Side-chain swaps in a minibinder against a Paenibacillus purple acid phosphatase N-terminal domain-containing protein

The starting design was a 92-residue minibinder that laid two helices and a loop against the strands and neighbouring loops of its target, a purple acid phosphatase N-terminal domain-containing protein from Paenibacillus. Nothing here was measured: the structures were computed, and every binding outcome is a prediction.

Target sequence, possibly one domain of the protein: MAKDDYGNYVKSEVYKFTTLSLSEPLIITGVQAYSTGTTFTKFEWSTNHNATSALYFGVDPLNLDQTAITVEDGGTLHLAYADQLTPGTTYYYQVVAKDDYGNYVKSEVYKFTTLTENK

Starting binder: DNLKSLKNMSFGELFIWLLKFFKRKHKGSSMKENMRLMDRAYYRFIRENGFSENDKPSEKTAKKMFASIRDSAKDEEAKRIVDEAYEEYKSQ

Folding the sequences together gives this model.
Amino acid sequence: MAKDDYGNYVKSEVYKFTTLSLSEPLIITGVQAYSTGTTFTKFEWSTNHNATSALYFGVDPLNLDQTAITVEDGGTLHLAYADQLTPGTTYYYQVVAKDDYGNYVKSEVYKFTTLTENK
Amino acid sequence: DNLKSLKNMSFGELFIWLLKFFKRKHKGSSMKENMRLMDRAYYRFIRENGFSENDKPSEKTAKKMFASIRDSAKDEEAKRIVDEAYEEYKSQ
């Protein structure tokens, strides 16, 4: 009852339970296309902790059938690029990310439009 | 589809081609760190010289771009791969 039952049980159970329940949700922020040209674009996004991620894109927002080229990943800052795009064309894209704790999340679907060809 | 000749690519197209070339060739654990450093060097090069990524570089300017990117890399494997990519560009 005294030290053996109460003290050891409470310390052990509380520490283990608290440790197991401290994982944070995985959050994707700051998703954007930048430096968009006629046939290429660059993407960046952030995660609130280390994650692996991928960016999917396409002309049909319901079928993102192309995968961006990952340049920076595994930490909290993420970069990817796409090339061989059609000028003057709107593409849709979405980021997916997962961490080592089993969290898996998707961003909203965003869009960008490539520049038109110079005359 | 027919791929654009490297000599006809814009800065942005050529840099993305370089990153793809690098990713195919790099076998060490530092690939992602080197790609980040190379990306920063590329953007510095573009900004400092007032180029648009949609402009086509002259061969002289492309040589300078490859050299700047090469010098940003952390290790000799990365530098050799950038040099190989430059030789491929030159050969076209």
């Amino acid at each position: 009852m005294a030290k053996d039952d109460y003290g050891n049980y409470v310390k052990s159970e509380v520490y283990k339970f608290t440790t197991l329940s401290l994982s944070e949700p995985l959050i994707i922020t700051g998703v954007q296309a930048y430096s968009t040209g006629t046939t290429f674009t660059k993407f960046e996004w952030s995660t609130n902790h280390n994650a692996t991620s991928a960016l999917y894109f396409g002309v049909d927002p319901l079928n993102l059938d192309q995968t961006a080229i990952t340049v920076e990943d595994g930490g909290t800052l993420h970069l990817a690029y796409a090339d061989q795009l059609t000028p003057g064309t709107t593409y849709y894209y979405q980021v997916v990310a997962k961490d080592d704790y089993g969290n898996y999340v998707k961003s909203e679907v965003y869009k960008f439009t490539t520049l038109t060809e110079n005359k | 589809d027919n791929l654009k000749s490297l000599k006809n690519m814009s800065f942005g197209e050529l840099f993305i081609w370089l990153l793809k070339f690098f990713k195919r060739k790099h076998k060490g654990s530092s690939m992602k760190e080197n790609m980040r450093l190379m990306d920063r060097a590329y953007y510095r090069f573009i900004r400092e010289n007032g180029f648009s990524e949609n402009d086509k570089p002259s061969e002289k300017t492309a040589k300078k771009m490859f050299a700047s990117i090469r010098d940003s890399a952390k290790d000799e494997e990365a530098k050799r791969i950038v040099d190989e990519a430059y030789e491929e560009y030159k050969s076209q």

From the binder's first helix, Phe15, Ile16 and Leu19 rested against target Tyr81, with Ile16 also reaching Phe40 and Asp83. Binder Glu13 hydrogen-bonded to target Thr39, and Lys20 paired with Asp83. From the second helix, Arg36, Asp39 and Tyr43 met target Glu72, Tyr81 and Lys42, respectively, while loop residues Glu53 and Asn54 lay against target Phe40. Each variant was built on and compared with the best design so far, called the reference. Swaps always refer to the binder.

The p.Arg36Met variant scored about level with the starting design, which remained the reference. Arginine had formed a salt bridge with target Glu72, whereas methionine leaned on target Leu79. Either the bridge contributed little or the new nonpolar contact made up for it.

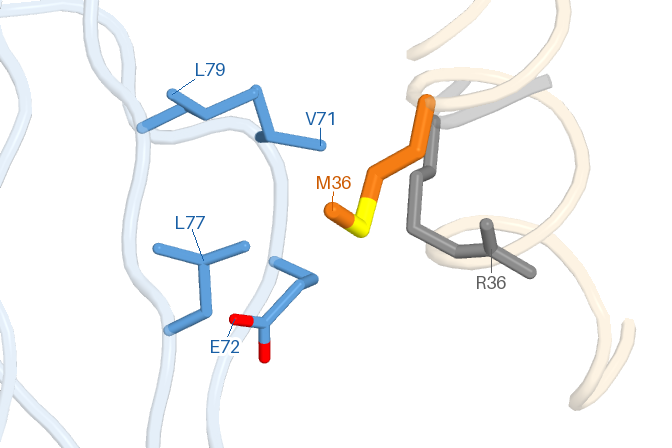
Close-up of p.Arg36Met with target Val71, Glu72, Leu77 and Leu79, showing the old side chain in gray, the new one in orange and target residues in blue. Each close-up shows one of several predicted models, with close polar atoms joined by dashes; the text goes by what most predictions agree on, which may be fewer bonds.

With p.Glu53Arg, the design came out far behind in the prediction. Glutamate had hydrogen-bonded to target Ser35, touched Phe40 and paired with Lys42. The arginine variant could not be placed reliably, so whether its charge or its shape was responsible remained unclear.

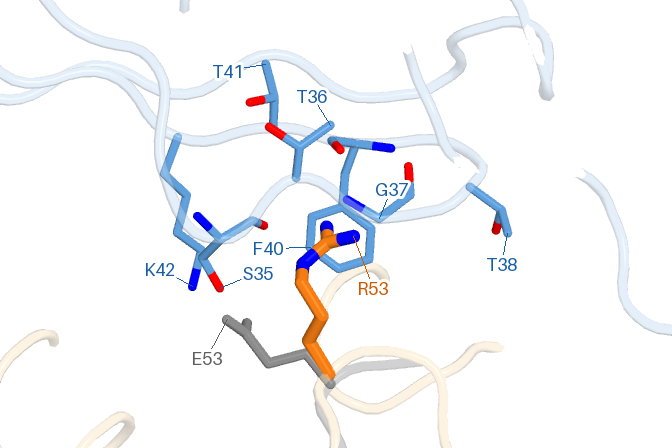
The p.Glu53Arg variant laid onto the reference pose, near target Ser35, Phe40 and Lys42.

The p.Asn2Ser/p.Tyr43Thr variant scored above the reference and replaced it. Neither residue at position 2 kept a consistent contact with the target. Tyr43 had lain against target Lys42 and hydrogen-bonded to it; the smaller threonine only grazed that lysine, and binder Asp39 gained a salt bridge to it. Removing the ring may have made room for this pairing, although the swaps were not tested separately.

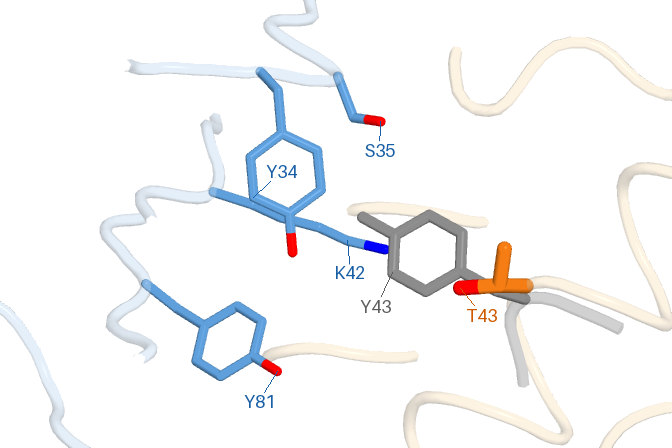
The p.Tyr43Thr swap with target Tyr34, Ser35, Lys42 and Tyr81.

Combining p.Tyr42Phe/p.Thr43Ile gave a design expected to be a much weaker binder. Binder Tyr42 had brushed target Lys42, and phenylalanine made no lasting contact, while isoleucine at 43 skimmed the lysine much as threonine had. Both swaps removed a hydroxyl near a charged group, which may have been unfavorable, but such small contact changes did not account for the size of the drop.

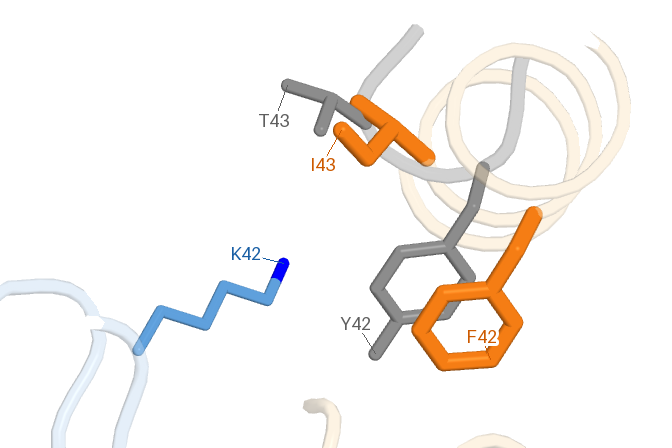
The p.Tyr42Phe/p.Thr43Ile swaps beside target Lys42.

The p.Asp1Glu/p.Lys20Asp variant scored far below the reference and had no dependable docked arrangement. Asp1 had made no regular contact, but Lys20 had lain along target Ile69 and formed a salt bridge with Asp83. Putting a short acid opposite another acid was the likelier cause, though it was not isolated.

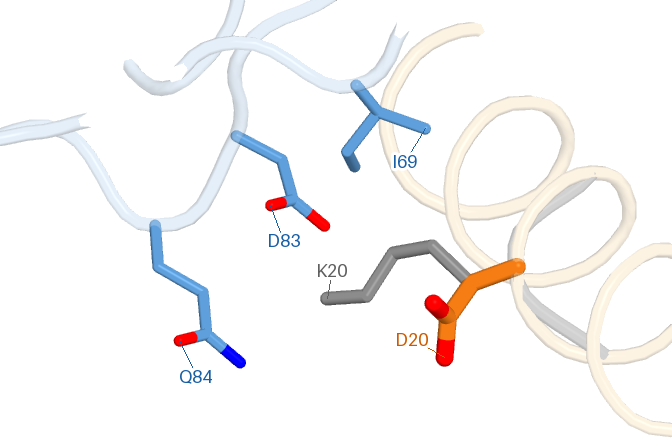
The p.Lys20Asp swap laid onto the reference pose, with target Ile69, Asp83 and Gln84.

For p.Glu13Ile/p.Asn54Gln, the prediction put the variant well behind, by a large margin. Glu13 had hydrogen-bonded to target Thr39, and Asn54 to the backbone of target Thr38. Isoleucine's side chain cannot hydrogen-bond, and glutamine holds its amide one carbon farther out. Either could have upset the fit to this target loop, but the variant's placement was too uncertain to tell.

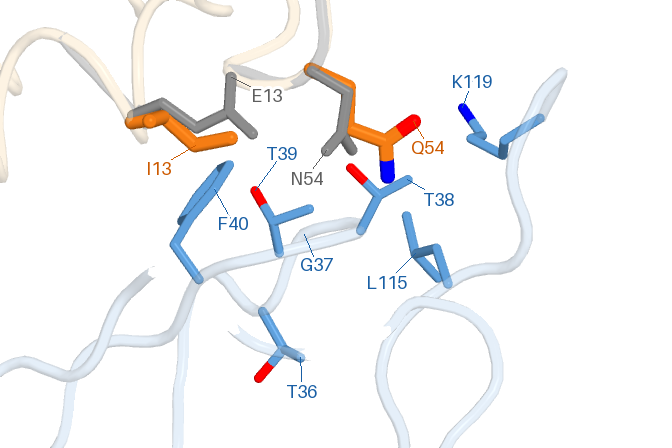
The p.Glu13Ile/p.Asn54Gln swaps laid onto the reference pose, near target Thr38, Thr39 and Phe40.

The p.Lys23Thr swap left the prediction essentially unchanged and was not kept. Lysine's hydrogen bond to the backbone of target Thr70 disappeared, while binder Asp39 gained contact with target Tyr81. The lost bond seemed dispensable, as those made by flexible surface lysines often are.

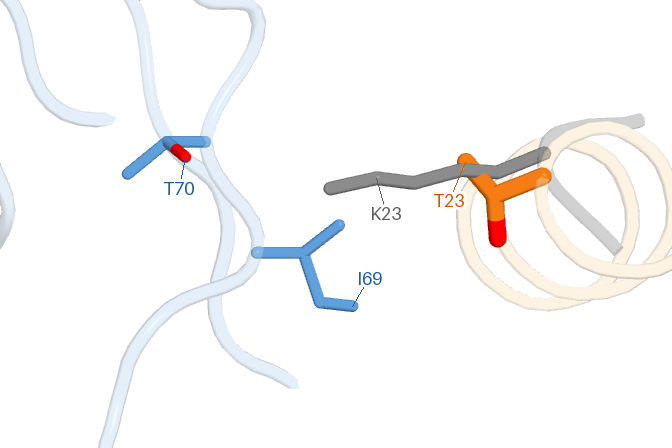
The p.Lys23Thr swap with target Ile69 and Thr70.

The p.Phe15Tyr/p.Arg36Leu variant was expected to be a weaker binder than the reference. Tyrosine met target Tyr81 more fully than phenylalanine had. However, Arg36's hydrogen bond, in this reference to the backbone of target Leu77, gave way to glancing leucine contacts with Val71 and Leu79, and binder Asp39 lost its bridge to target Lys42. Since methionine had been tolerated at 36, losing arginine alone was an unconvincing explanation; the broken bridge may have mattered more.

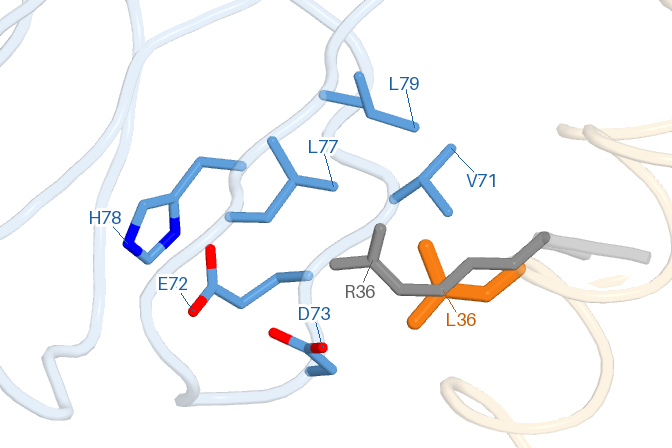
The p.Arg36Leu swap with target Val71, Glu72, Leu77 and Leu79.

On its own, p.Ile16Phe scored far below the reference. Isoleucine had nestled among target Phe40, Tyr81 and Asp83, and with phenylalanine no convincing complex emerged. The larger, rigid ring probably did not fit that space.

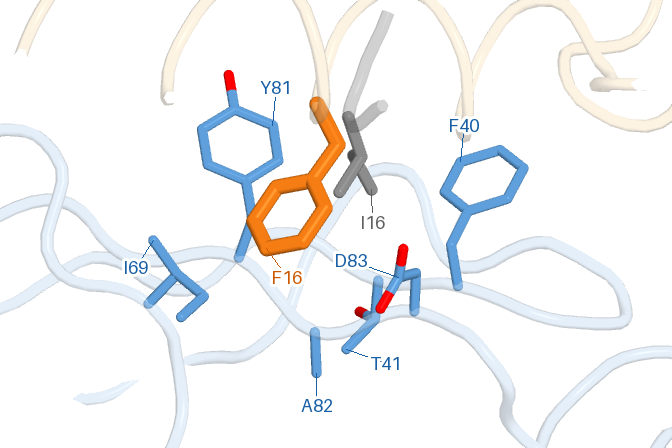
The p.Ile16Phe swap among target Phe40, Ile69, Tyr81 and Asp83.

With p.Glu53Trp, the design was expected to bind far more weakly. Glutamate had been touching target Phe40 and pairing with Lys42, and the tryptophan variant found no trustworthy position. An aromatic neighbour was evidently not enough to accommodate so bulky a ring.

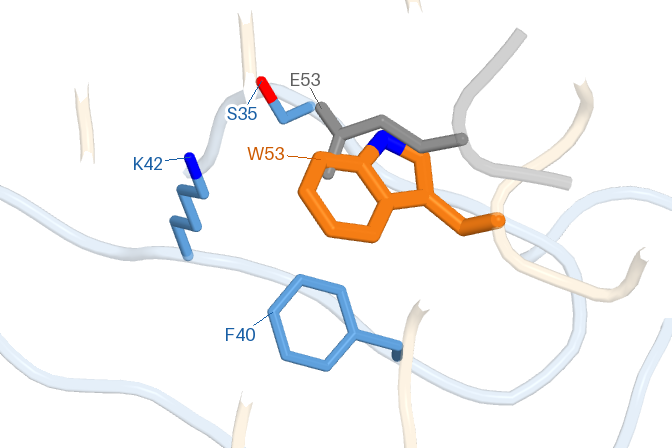
The p.Glu53Trp swap with target Ser35, Phe40 and Lys42.

The p.Glu53Lys variant came out far ahead in the prediction and became the reference. Lysine gave up the salt bridge to target Lys42, kept the Phe40 contact and hydrogen-bonded to Ser35. Elsewhere, binder Leu19 and Asp39 gained contact with target Val71 as Met35 lost it, and Arg36 settled against target Glu72, suggesting a small reseating of the interface. Positive charge alone could not explain the gain, given how arginine had fared in the starting design. Lysine's slimmer tip may have fitted where the broader groups of arginine and tryptophan did not.

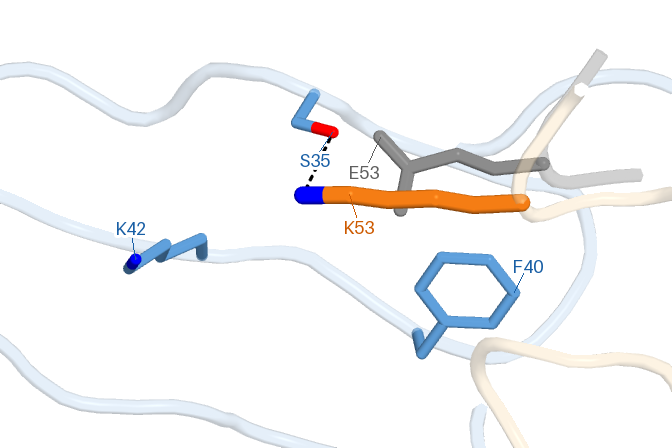
The p.Glu53Lys swap with target Ser35, Phe40 and Lys42.

The p.Glu13Asp/p.Leu19Lys pair scored far below this new reference, leaving the binding mode unresolved. Glu13 had hydrogen-bonded to target Thr39 and touched Phe40, while Leu19 had covered target Val71 and Tyr81. Aspartate may have been too short, or lysine's charge may have been costly on a nonpolar patch; the pair did not distinguish these possibilities.

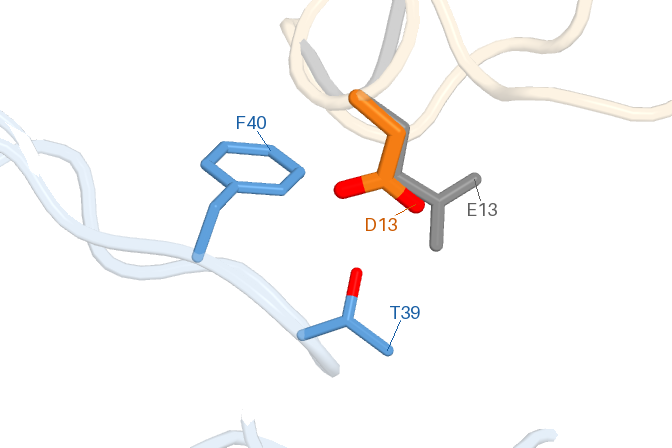
The p.Glu13Asp swap laid onto the reference pose, with target Thr39 and Phe40.

Introducing p.Gly12Ala put the design far behind in the prediction. Glycine had sat just within reach of target Phe40, and the alanine variant could not be docked with any certainty. Alanine usually suits a helix, so the likely problem was a lack of room for even a methyl group.

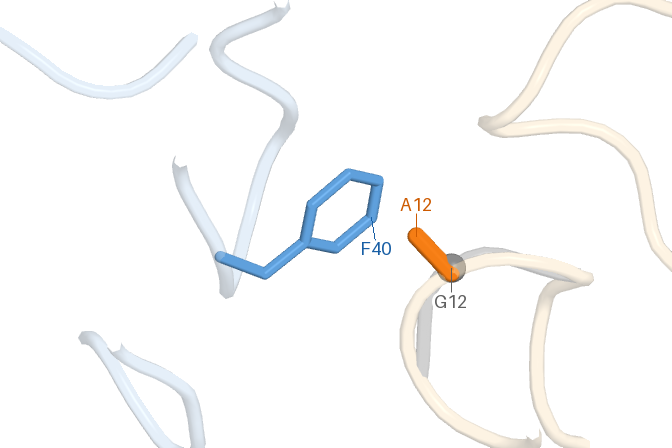
The p.Gly12Ala variant laid onto the reference pose, beside target Phe40.

The p.Leu3Asn variant scored much the same as the reference and was not carried forward. Neither side chain engaged the target consistently, which fitted a position outside the interface.

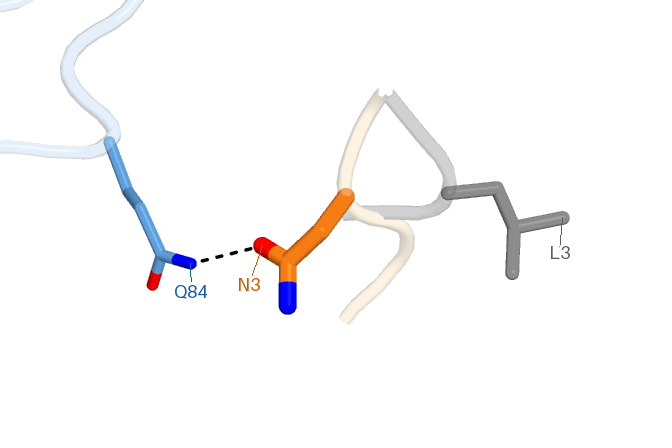
The p.Leu3Asn swap with target Gln84.

With p.Met31Arg/p.Lys53Pro, the design was expected to be a stronger binder, and it became the reference. Position 31 had no persistent target contact before or after. Proline kept the contact with target Phe40 but lost lysine's hydrogen bond to Ser35, and binder Asn54 came away from Phe40. Proline may have steadied the loop while offering a compact nonpolar surface, though an indirect contribution from Arg31 could not be excluded.

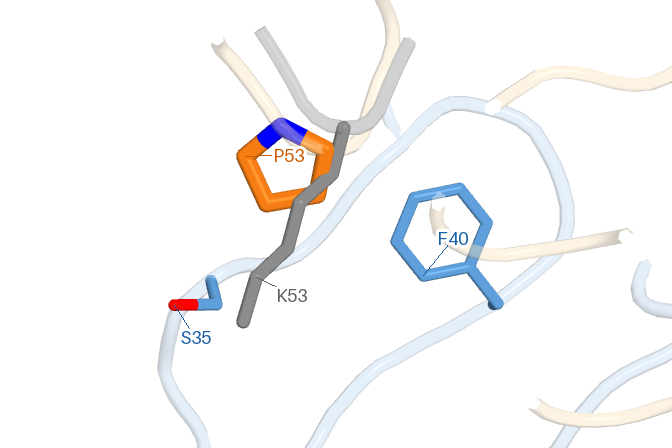
The p.Lys53Pro swap with target Ser35 and Phe40.

The p.Asp39Asn/p.Pro53Glu variant scored below the reference. Asparagine preserved the contacts with target Val71 and Tyr81, including the hydrogen bond to Tyr81, but lost the salt bridge to Lys42, which Glu53 took over. Binder Asn54 regained target Phe40, while Leu19 lost target Val71. Lys42 may have been better served from position 39, but glutamate had already trailed lysine at 53, so neither swap could take sole blame.

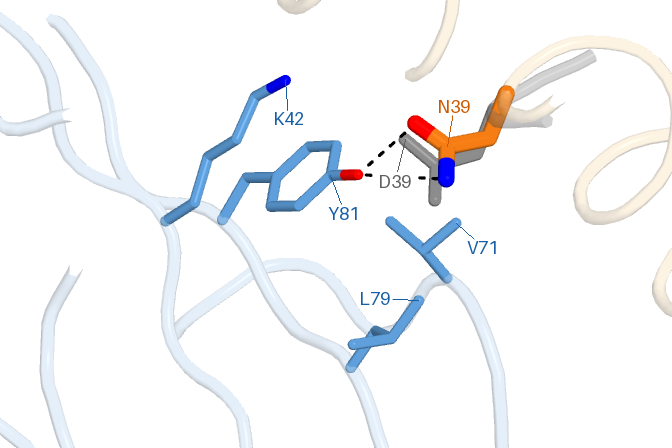
The p.Asp39Asn swap with target Lys42, Val71, Leu79 and Tyr81.

The best design overall carried p.Asn2Ser/p.Met31Arg/p.Tyr43Thr/p.Glu53Pro. It came out far ahead of the starting design in the prediction, with a confidently modelled interface.

Final binder: DSLKSLKNMSFGELFIWLLKFFKRKHKGSSRKENMRLMDRAYTRFIRENGFSPNDKPSEKTAKKMFASIRDSAKDEEAKRIVDEAYEEYKSQ

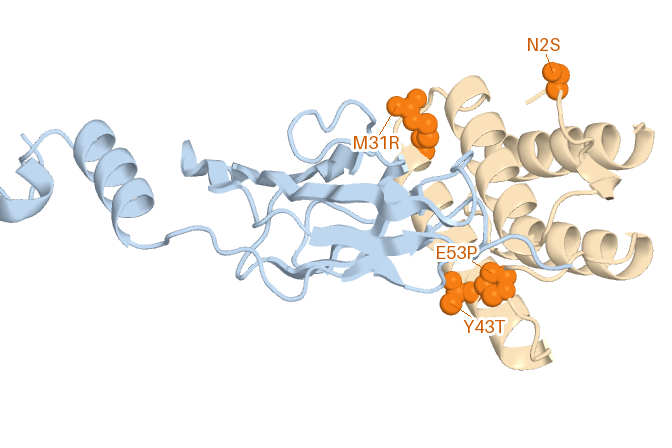
The whole final complex, with the target in pale blue, the binder in pale orange and side chains that differ from the start as orange spheres.

Taken together, the predictions favored a close-fitting nonpolar surface over target Phe40, Val71 and Tyr81, supplied by binder Phe15, Ile16 and Leu19, with glycine leaving room at 12. At binder position 53, they favored lysine or proline against target Phe40, proline having been tested only alongside Arg31.

Around that core, the favored design answered the target's charges: binder Lys20 paired with Asp83, Asp39 with Lys42, and Arg40 with Glu72. Binder Thr43 also hydrogen-bonded to target Lys42, while Glu13 and Asn54 bonded to target Thr39 and Thr38. Binder positions 3, 23 and 36 each tolerated a swap.

The clearest things to avoid were added bulk at binder positions 12 and 16, and arginine or tryptophan at 53. On the less certain evidence of paired swaps, the predictions also argued against an acid at 20, a charge at 19, removing the charge at 39, stripping the hydroxyls from 42 and 43, and altering the reach or polarity of 13 and 54.